A tyrosine on a helix of the target, a haloacid dehalogenase from the Bacteroidota/Chlorobiota group, meets both oily and polar side chains of a 91-residue minibinder. The binder's helices cover this area, while its tail pairs with target strands.

Target sequence: MDAIYKEKGIEFQYVFDSLLSDIFDKVNHKILSSGVVAYRRAREAALVPYPHVYITLYELLKMGLKLAVISDAPSKEAWLRLTYLNMHHIFDVVVTFDDTSERKPHPAPFTLALNKLGVKPVEALMVGDWAERDIIGAKQVGMRTVFARYGDTFNTVISGGDYEANDIQELIDFVKKENANG

Starting binder: SGDDEDDLKRIEELLAEIFKKGAQFFQNLGKRDFKKAMELYQEIKELAKELTAIDPSFIPFAEALLMELKEEYIMHREFGFFLRDIIIALN

Modelled complex:
């Protein structure tokens, strides 16, 4: 499953478009075009940020904070999604699978992100919605944690996070609390 | 209608249904309904099997489509988008 993402970034889209062209030659263009447009529109619409993502990122940047992304996705796919969402200039550090060849909860992605940010683990807050990967992984390297309950798809009862967020805007308050405590 | 016309009509019906369910698949990914999205993936897979049984020249398209759907499911489920996986450097 995960290996597919390493091999199928930008070039897969071009192969798929070629194959669509081939099947247009075999069937009624009106029927096929309607389906393809509906499919493409739905695919684009599914790539939607959670509520308040942009305003929260803007406020964090205004506070002078450095931001990093840790993604288990291949670099090509991670940067395509960042760029599609107009977030490709927001993060000081982007760590992808290609950088470490390891996946969360392995410490390597976390350690690399902290090193590139130039901060100690206690000076960083990890936000994630997958307790067994994000929370456990971040705690193993000594970071403070926020469980992103707004992204939880596992019906998690106990996340183990130092905080839980039901909306990403809550990060602003958590950051202020962490900075006030030192 | 002849055998070729019956096959063409069925192929067109299958393709229309595949793309309709593909749109529904993405609509459910956008809603974070991963259970329904996977159900739709399996339904599309069965339709693709019927399509390629009628005309094997559709095999490359069917494989590419199923690969795209699987990759998008994984990306939405495991990697979401970024605000699940942020490190904030504190002051």
């Amino acid at each position: 499953m995960d290996a597919i993402y390493k091999e199928k970034g930008i070039e897969f889209q071009y192969v798929f478009d070629s194959l669509l062209s081939d099947i247009f030659d075999k069937v009624n263009h009106k029927i096929l075009s309607s389906g393809v447009v509906a499919y493409r529109r739905a695919r684009e619409a599914a790539l939607v940020p959670y509520p308040h993502v942009y305003i929260t990122l803007y406020e964090l940047l205004k506070m002078g904070l450095k931001l990093a992304v840790i993604s288990d996705a291949p670099s090509k796919e991670a940067w395509l999604r960042l760029t599609y969402l107009n977030m490709h200039h927001i993060f000081d550090v982007v760590v992808t699978f290609d950088d470490t060849s390891e996946r969360k909860p392995h410490p390597a992605p976390f350690t690399l992100a902290l090193n590139k940010l130039g901060v100690k683990p206690v000076e960083a807050l990890m936000v994630g919605d997958w307790a067994e990967r994000d929370i456990i992984g971040a705690k193993q390297v000594g970071m403070r944690t926020v469980f992103a309950r707004y992204g939880d798809t596992f019906n998690t009862v106990i996340s183990g996070g130092d905080y839980e967020a039901n909306d990403i805007q809550e990060l602003i308050d958590f950051v202020k609390k962490e900075n006030a405590n030192g | 209608s002849g055998d070729d016309e019956d096959d063409l009509k069925r192929i067109e019906e299958l393709l229309a249904e595949i793309f309709k369910k593909g749109a529904q698949f993405f609509q459910n990914l956008g809603k974070r309904d991963f259970k329904k999205a996977m159900e739709l993936y399996q339904e599309i897979k069965e339709l693709a099997k019927e399509l390629t049984a009628i005309d094997p020249s559709f095999i490359p398209f069917a494989e590419a489509l199923l690969m795209e759907l699987k990759e998008e499911y994984i990306m939405h489920r495991e990697f979401g988008f970024f605000l699940r996986d942020i490190i904030i450097a504190l002051n």

All structures and binding outcomes here come from computation, not measurement. Edited positions belong to the binder, and the residues they touch belong to the target. Each candidate is built from and compared with the current lead, initially the starting binder.

## Candidate 1: positions 34 and 87

Phe34 touches Thr153, and Ile87, in the tail strand, rests against Ile70, Leu117, Met126 and Met143. What follows from p.Phe34Leu with p.Ile87His?

Prediction: The pair scores below the starting binder. Leu34 has no lasting contact, and His87 keeps its backbone bond but loses Leu117 and Met143. A polar ring may suit this oily patch poorly, though either edit could be responsible.

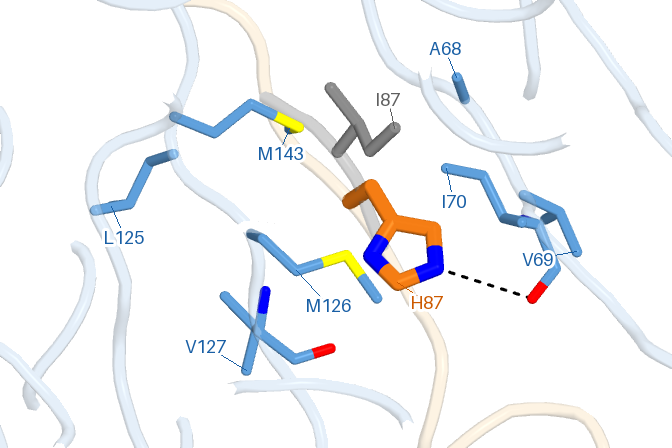
Edit p.Ile87His near Ile70, Met126 and Met143, with the old side chain gray, the new one orange and target residues blue. Each close-up shows one of several predicted models, with close polar atoms joined by dashes; only those that persist from model to model count as bonds in the text.

## Candidate 2: positions 82 and 86

Loop residue Phe82 contacts Val69, Ala78, Arg81 and Leu82, while strand residue Ile86 meets Phe91 and pairs with Val127. How do p.Phe82Gly and p.Ile86Met fare?

Prediction: Predicted affinity increases, and this becomes the current lead. Gly82 only grazes the target, Met86 adds packing against Val127, and the binder's Leu83 picks up Phe91. Flexibility from either edit may help the tail settle.

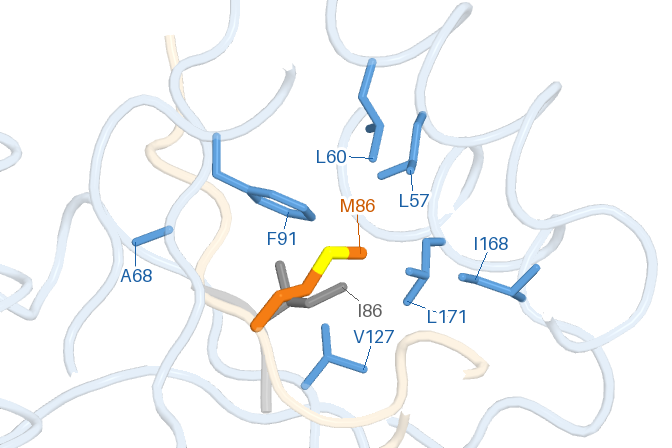
Edit p.Ile86Met near target Leu57, Phe91 and Val127.

## Candidate 3: positions 19 and 68

Phe19, in the first helix, touches Leu20, Leu32, Gly35, Val36 and Tyr39. Glu68, in the third, touches Phe12, hydrogen-bonds to Tyr39 and forms a salt bridge with Arg43. What do p.Phe19Leu and p.Glu68Asp do?

Prediction: Together they are expected to help, and both carry forward. Leu19 retains Gly35 and Tyr39, and Asp68 keeps both polar links. Smaller side chains may seat the helices more comfortably.

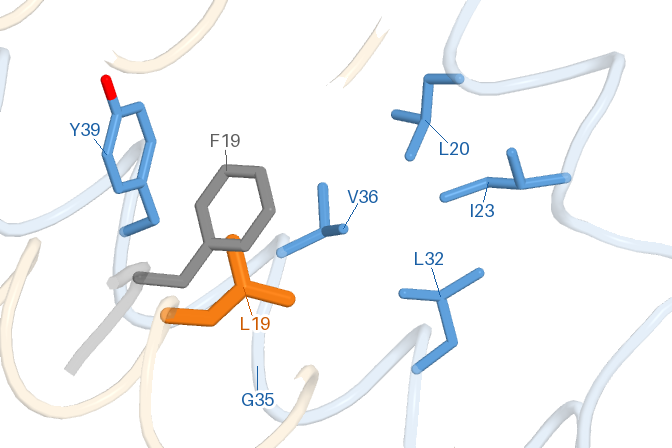
Edit p.Phe19Leu near target Gly35, Val36 and Tyr39.

## Candidate 4: position 68

Asp68 links to Tyr39 and Arg43. What if p.Asp68Glu restores the longer acid?

Prediction: The reversal comes out behind in the prediction, so Asp68 stays. Glu68 keeps both links and adds packing, including against Phe12 and Phe16, but the binder's Glu72 stops packing on Arg43. This single edit supports aspartate, perhaps because it makes the same bonds with less crowding.

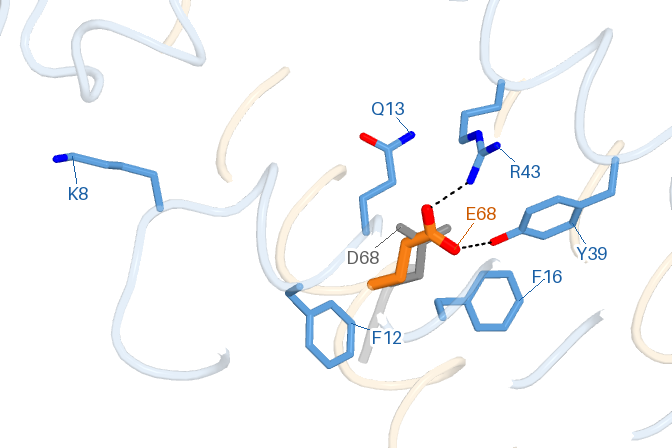
Edit p.Asp68Glu near target Phe12, Tyr39 and Arg43.

## Candidate 5: positions 34 and 88

Phe34, in the second helix, meets Thr153, and strand residue Ile88 nestles among Leu60, Leu65, Leu67 and Val175. What comes of p.Phe34Thr with p.Ile88Phe?

Prediction: Predicted affinity decreases sharply. Thr34 still touches Thr153, while Phe88 trades Leu65 and Val175 for packing on Leu125, Val127 and Leu171. The ring may be too bulky here, but its effect is not isolated.

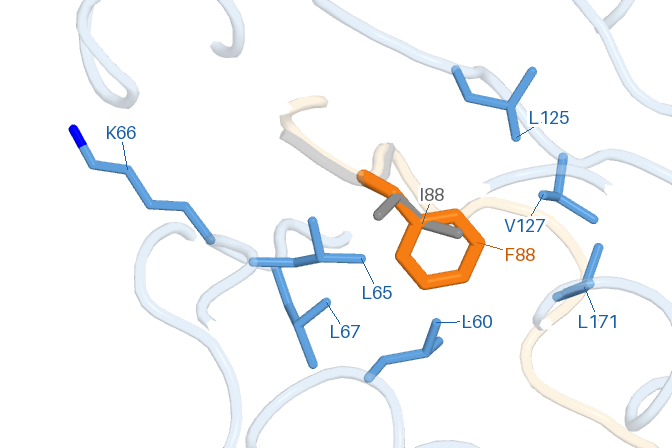
Edit p.Ile88Phe near target Leu60, Leu67 and Leu171.

## Candidate 6: positions 19 and 26

Leu19 lies against Gly35 and Tyr39, and farther along its helix Phe26 covers Tyr39, Ala42, Arg43 and Ala46. How do p.Leu19Thr and p.Phe26Trp compare?

Prediction: This candidate scores far below the current lead. Trp26 keeps those neighbors and adds a hydrogen bond to Tyr39, but Thr19 reaches only Gly35. Lost nonpolar cover on the tyrosine may outweigh the new bond.

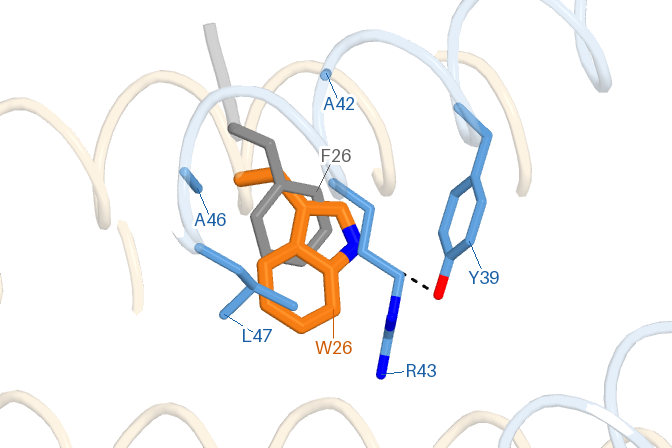
Edit p.Phe26Trp near target Tyr39, Ala42 and Arg43.

## Candidate 7: positions 19 and 60

The binder's Leu19 touches Gly35 and Tyr39, and Pro60, in the third helix, just brushes the target's own Leu19. What about p.Leu19Asp with p.Pro60Ile?

Prediction: The combination is predicted to weaken binding greatly. Ile60 makes firmer contact with target Leu19, but Asp19 loses Tyr39, and the binder's Leu8 and Glu12 let go of Val27. Placing a charge in nonpolar surroundings is a plausible cost.

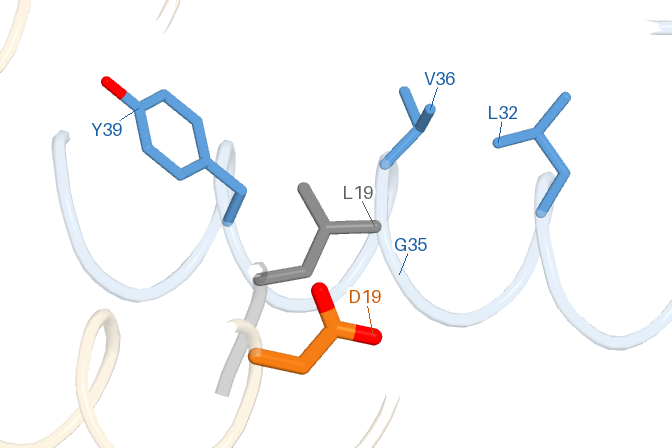
Edit p.Leu19Asp near target Gly35, Val36 and Tyr39.

## Candidate 8: positions 32 and 79

In the binder's loops, Arg32 bonds to the Val48 backbone and leans on Tyr50, while Phe79 touches Asp72 and Ala73. Where do p.Arg32Lys and p.Phe79Lys leave the design?

Prediction: It comes out behind in the prediction. Lys32 preserves the arginine's contacts, whereas Lys79 finds no stable partner. That suggests, without proving, that the missing ring matters.

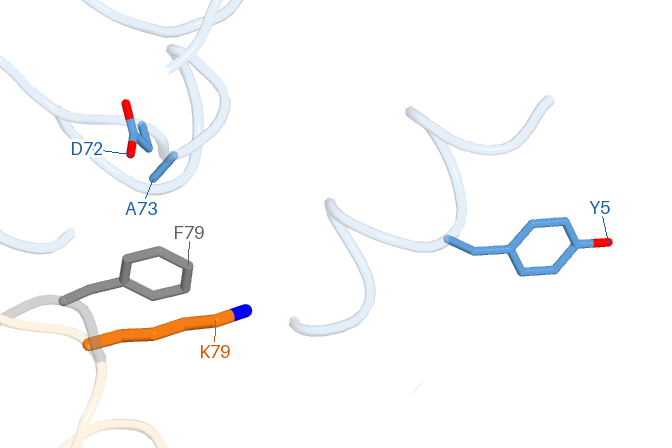
Edit p.Phe79Lys near target Tyr5, Asp72 and Ala73.

## Candidate 9: position 84

Loop residue Arg84 forms a salt bridge with Asp129, touches Tyr50, and hydrogen-bonds to the backbones of Gly128 and Gly151. What does the charge reversal p.Arg84Asp bring?

Prediction: It is predicted to strengthen binding and joins the current lead. Asp84 keeps Tyr50 and Gly128 and gains Tyr150, while the binder's Asp85 recovers a backbone bond to Ile70. Better tail seating may contribute, but the contacts do not explain why an acid is favored beside negatively charged Asp129.

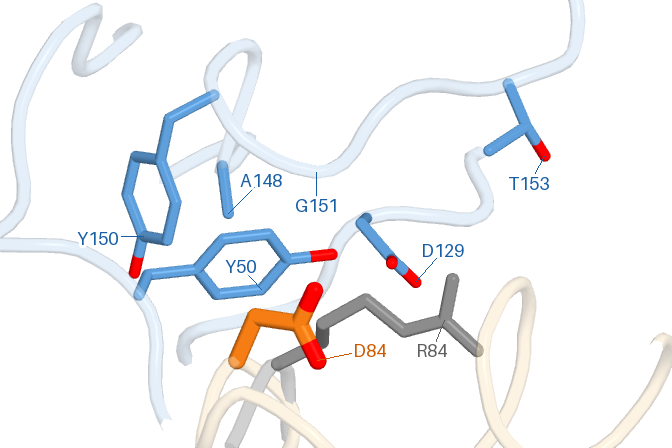
Edit p.Arg84Asp near target Tyr50, Asp129 and Tyr150.

## Candidate 10: positions 87 and 88

Ile87 pairs its backbone with Ala68 and Ile88 with Leu125, each side chain occupying a hydrophobic patch. What happens with p.Ile87Arg and p.Ile88Pro?

Prediction: The result scores far below the current lead. The binder shifts, with Arg87 taking the former place of Ile88 and Pro88 moving to Lys66 and Val119. Proline lacks the backbone NH used in strand pairing, and arginine lands among leucines, so both probably cost something.

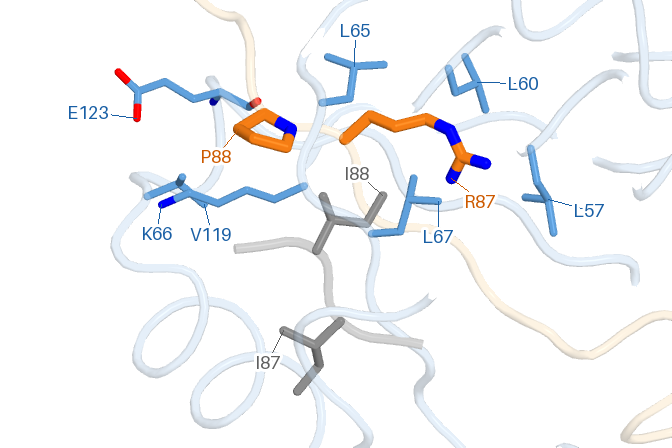
Edits p.Ile87Arg and p.Ile88Pro near target Leu60, Lys66 and Val119, with the old binder overlaid on the new pose.

## Candidate 11: position 74

Ile74, in the third helix, touches Tyr5. What is the effect of p.Ile74Val?

Prediction: Predicted affinity is about unchanged, and the current lead keeps Ile74. Val74 makes no persistent contact, suggesting that this touch on Tyr5 contributes little.

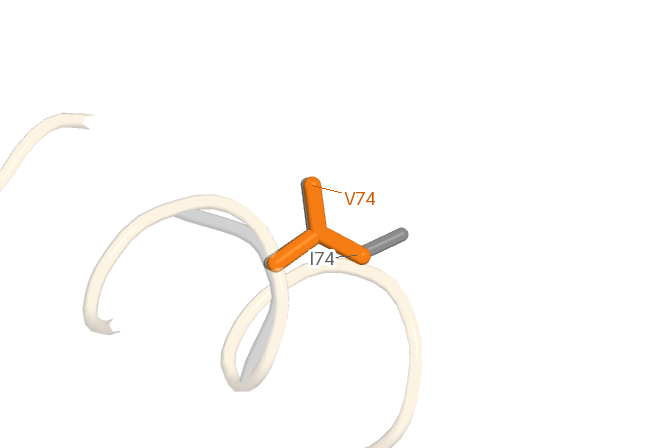
Edit p.Ile74Val, with the old binder overlaid on the new pose and no target residue near enough to draw.

## Candidate 12: positions 12 and 19

In the first helix, Glu12 touches Val27, Asn28 and Ile31 and bonds to the Asn28 backbone, while Leu19 meets Gly35, Val36 and Tyr39. How do p.Glu12Tyr and p.Leu19Trp perform?

Prediction: They are expected to hurt considerably. Tyr12 keeps the packing but loses the hydrogen bond, and Trp19 extends to Leu20 and Leu32. The lost bond, crowding by the large rings, or both may be responsible.

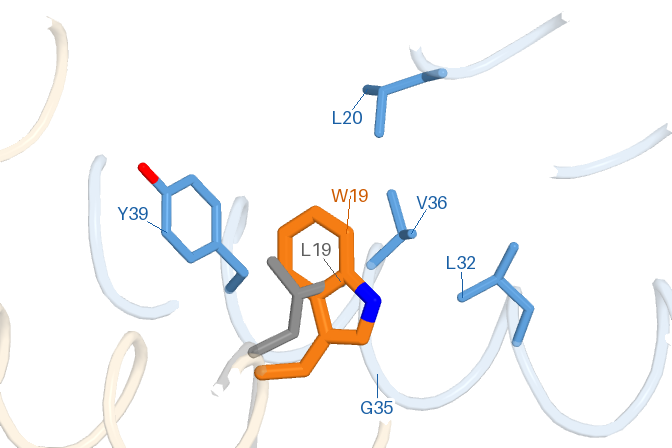
Edit p.Leu19Trp near target Leu20, Leu32 and Tyr39.

## Candidate 13: position 15

Leu15, on the same helix, rests against Val27. What does p.Leu15Lys change?

Prediction: Predicted affinity decreases steeply. Lys15 gains a salt bridge with Asp25, a bond to the Ile23 backbone and contact with Leu32. It leaves Val27, however, and the binder's Glu12 loses both Val27 and its Asn28 bond. The new polar links apparently cannot replace that arrangement.

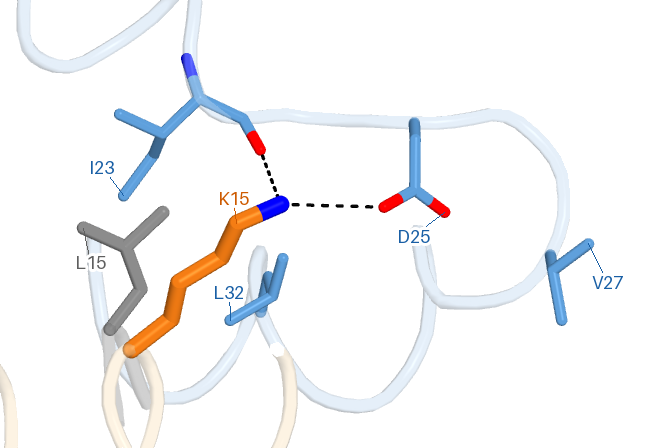
Edit p.Leu15Lys near target Ile23, Asp25 and Val27.

## Candidate 14: positions 71 and 90

Glu71, in the third helix, bonds to the Lys8 backbone. Near the tail's tip, Leu90 touches Glu123, Ala124, Val175, Glu178 and Asn179. What results from p.Glu71Tyr with p.Leu90Phe?

Prediction: The pair is predicted to weaken binding. Tyr71 exchanges Lys8 for Tyr5, Gly9 and Glu77, Phe90 adds Leu125, and the binder's Asn91 loses its bond to Asn179. The added packing may not repay the lost hydrogen bonds.

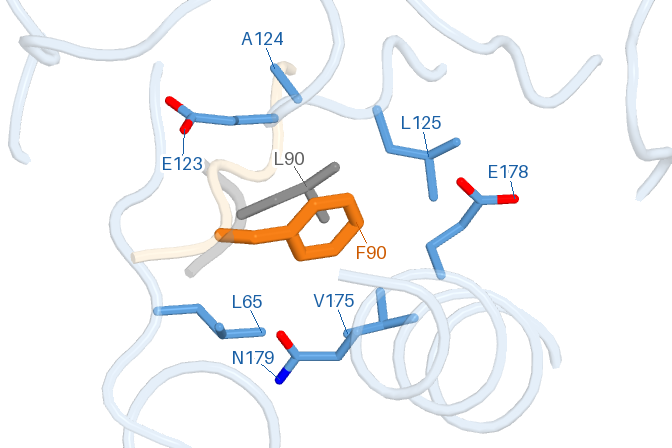
Edit p.Leu90Phe near target Leu125, Val175 and Asn179.

## Candidate 15: position 61

Phe61, in the third helix, sits against Phe16, Leu20 and Ile23. How does p.Phe61Arg fare?

Prediction: It scores below the current lead. Arg61 turns to target Ser18 and Leu19 and forms a salt bridge with Asp22. Giving up the hydrophobic cluster probably costs more than the charge pair returns.

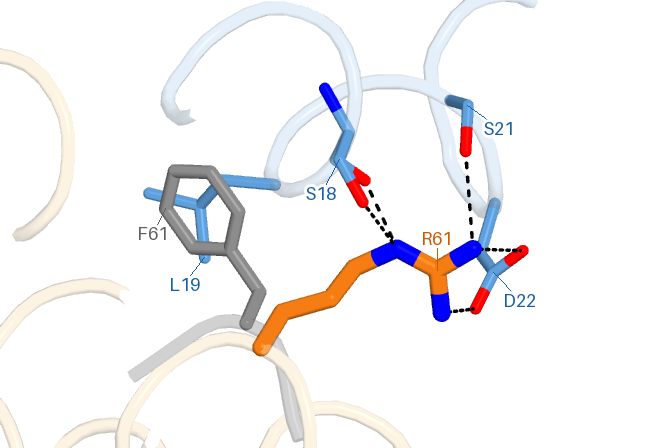
Edit p.Phe61Arg near target Ser18, Leu19 and Asp22, with the old binder overlaid on the new pose.

## What the predictions favor

Candidate 9 is the best overall, far ahead of the start in the prediction. It carries p.Phe19Leu, p.Glu68Asp, p.Phe82Gly, p.Arg84Asp and p.Ile86Met.

Final binder: SGDDEDDLKRIEELLAEILKKGAQFFQNLGKRDFKKAMELYQEIKELAKELTAIDPSFIPFAEALLMDLKEEYIMHREFGFGLDDMIIALN

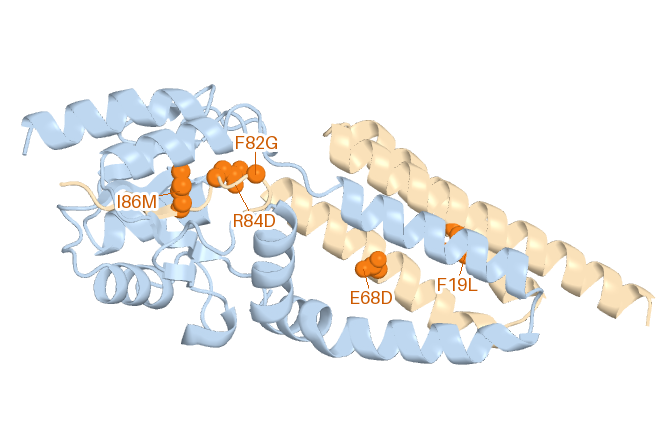
The final complex, with the target pale blue, the binder pale orange and changed side chains as orange spheres.

On the binder's helices, the predictions favor nonpolar Leu15 and Phe61 against oily target surfaces, and the short acid Asp68 beside target Tyr39 and Arg43. Binder Leu19 and Phe26 also cover that tyrosine. A medium hydrophobic side chain seems best at 19, although every change there comes paired with another.

In the binder's tail, they favor aspartate at 84, Gly82 together with Met86, and branched aliphatic side chains at 87 and 88 on a well-paired strand. They argue against proline in that strand, bulky rings at 19 or 88, and charges at hydrophobic contacts, even when a new salt bridge forms.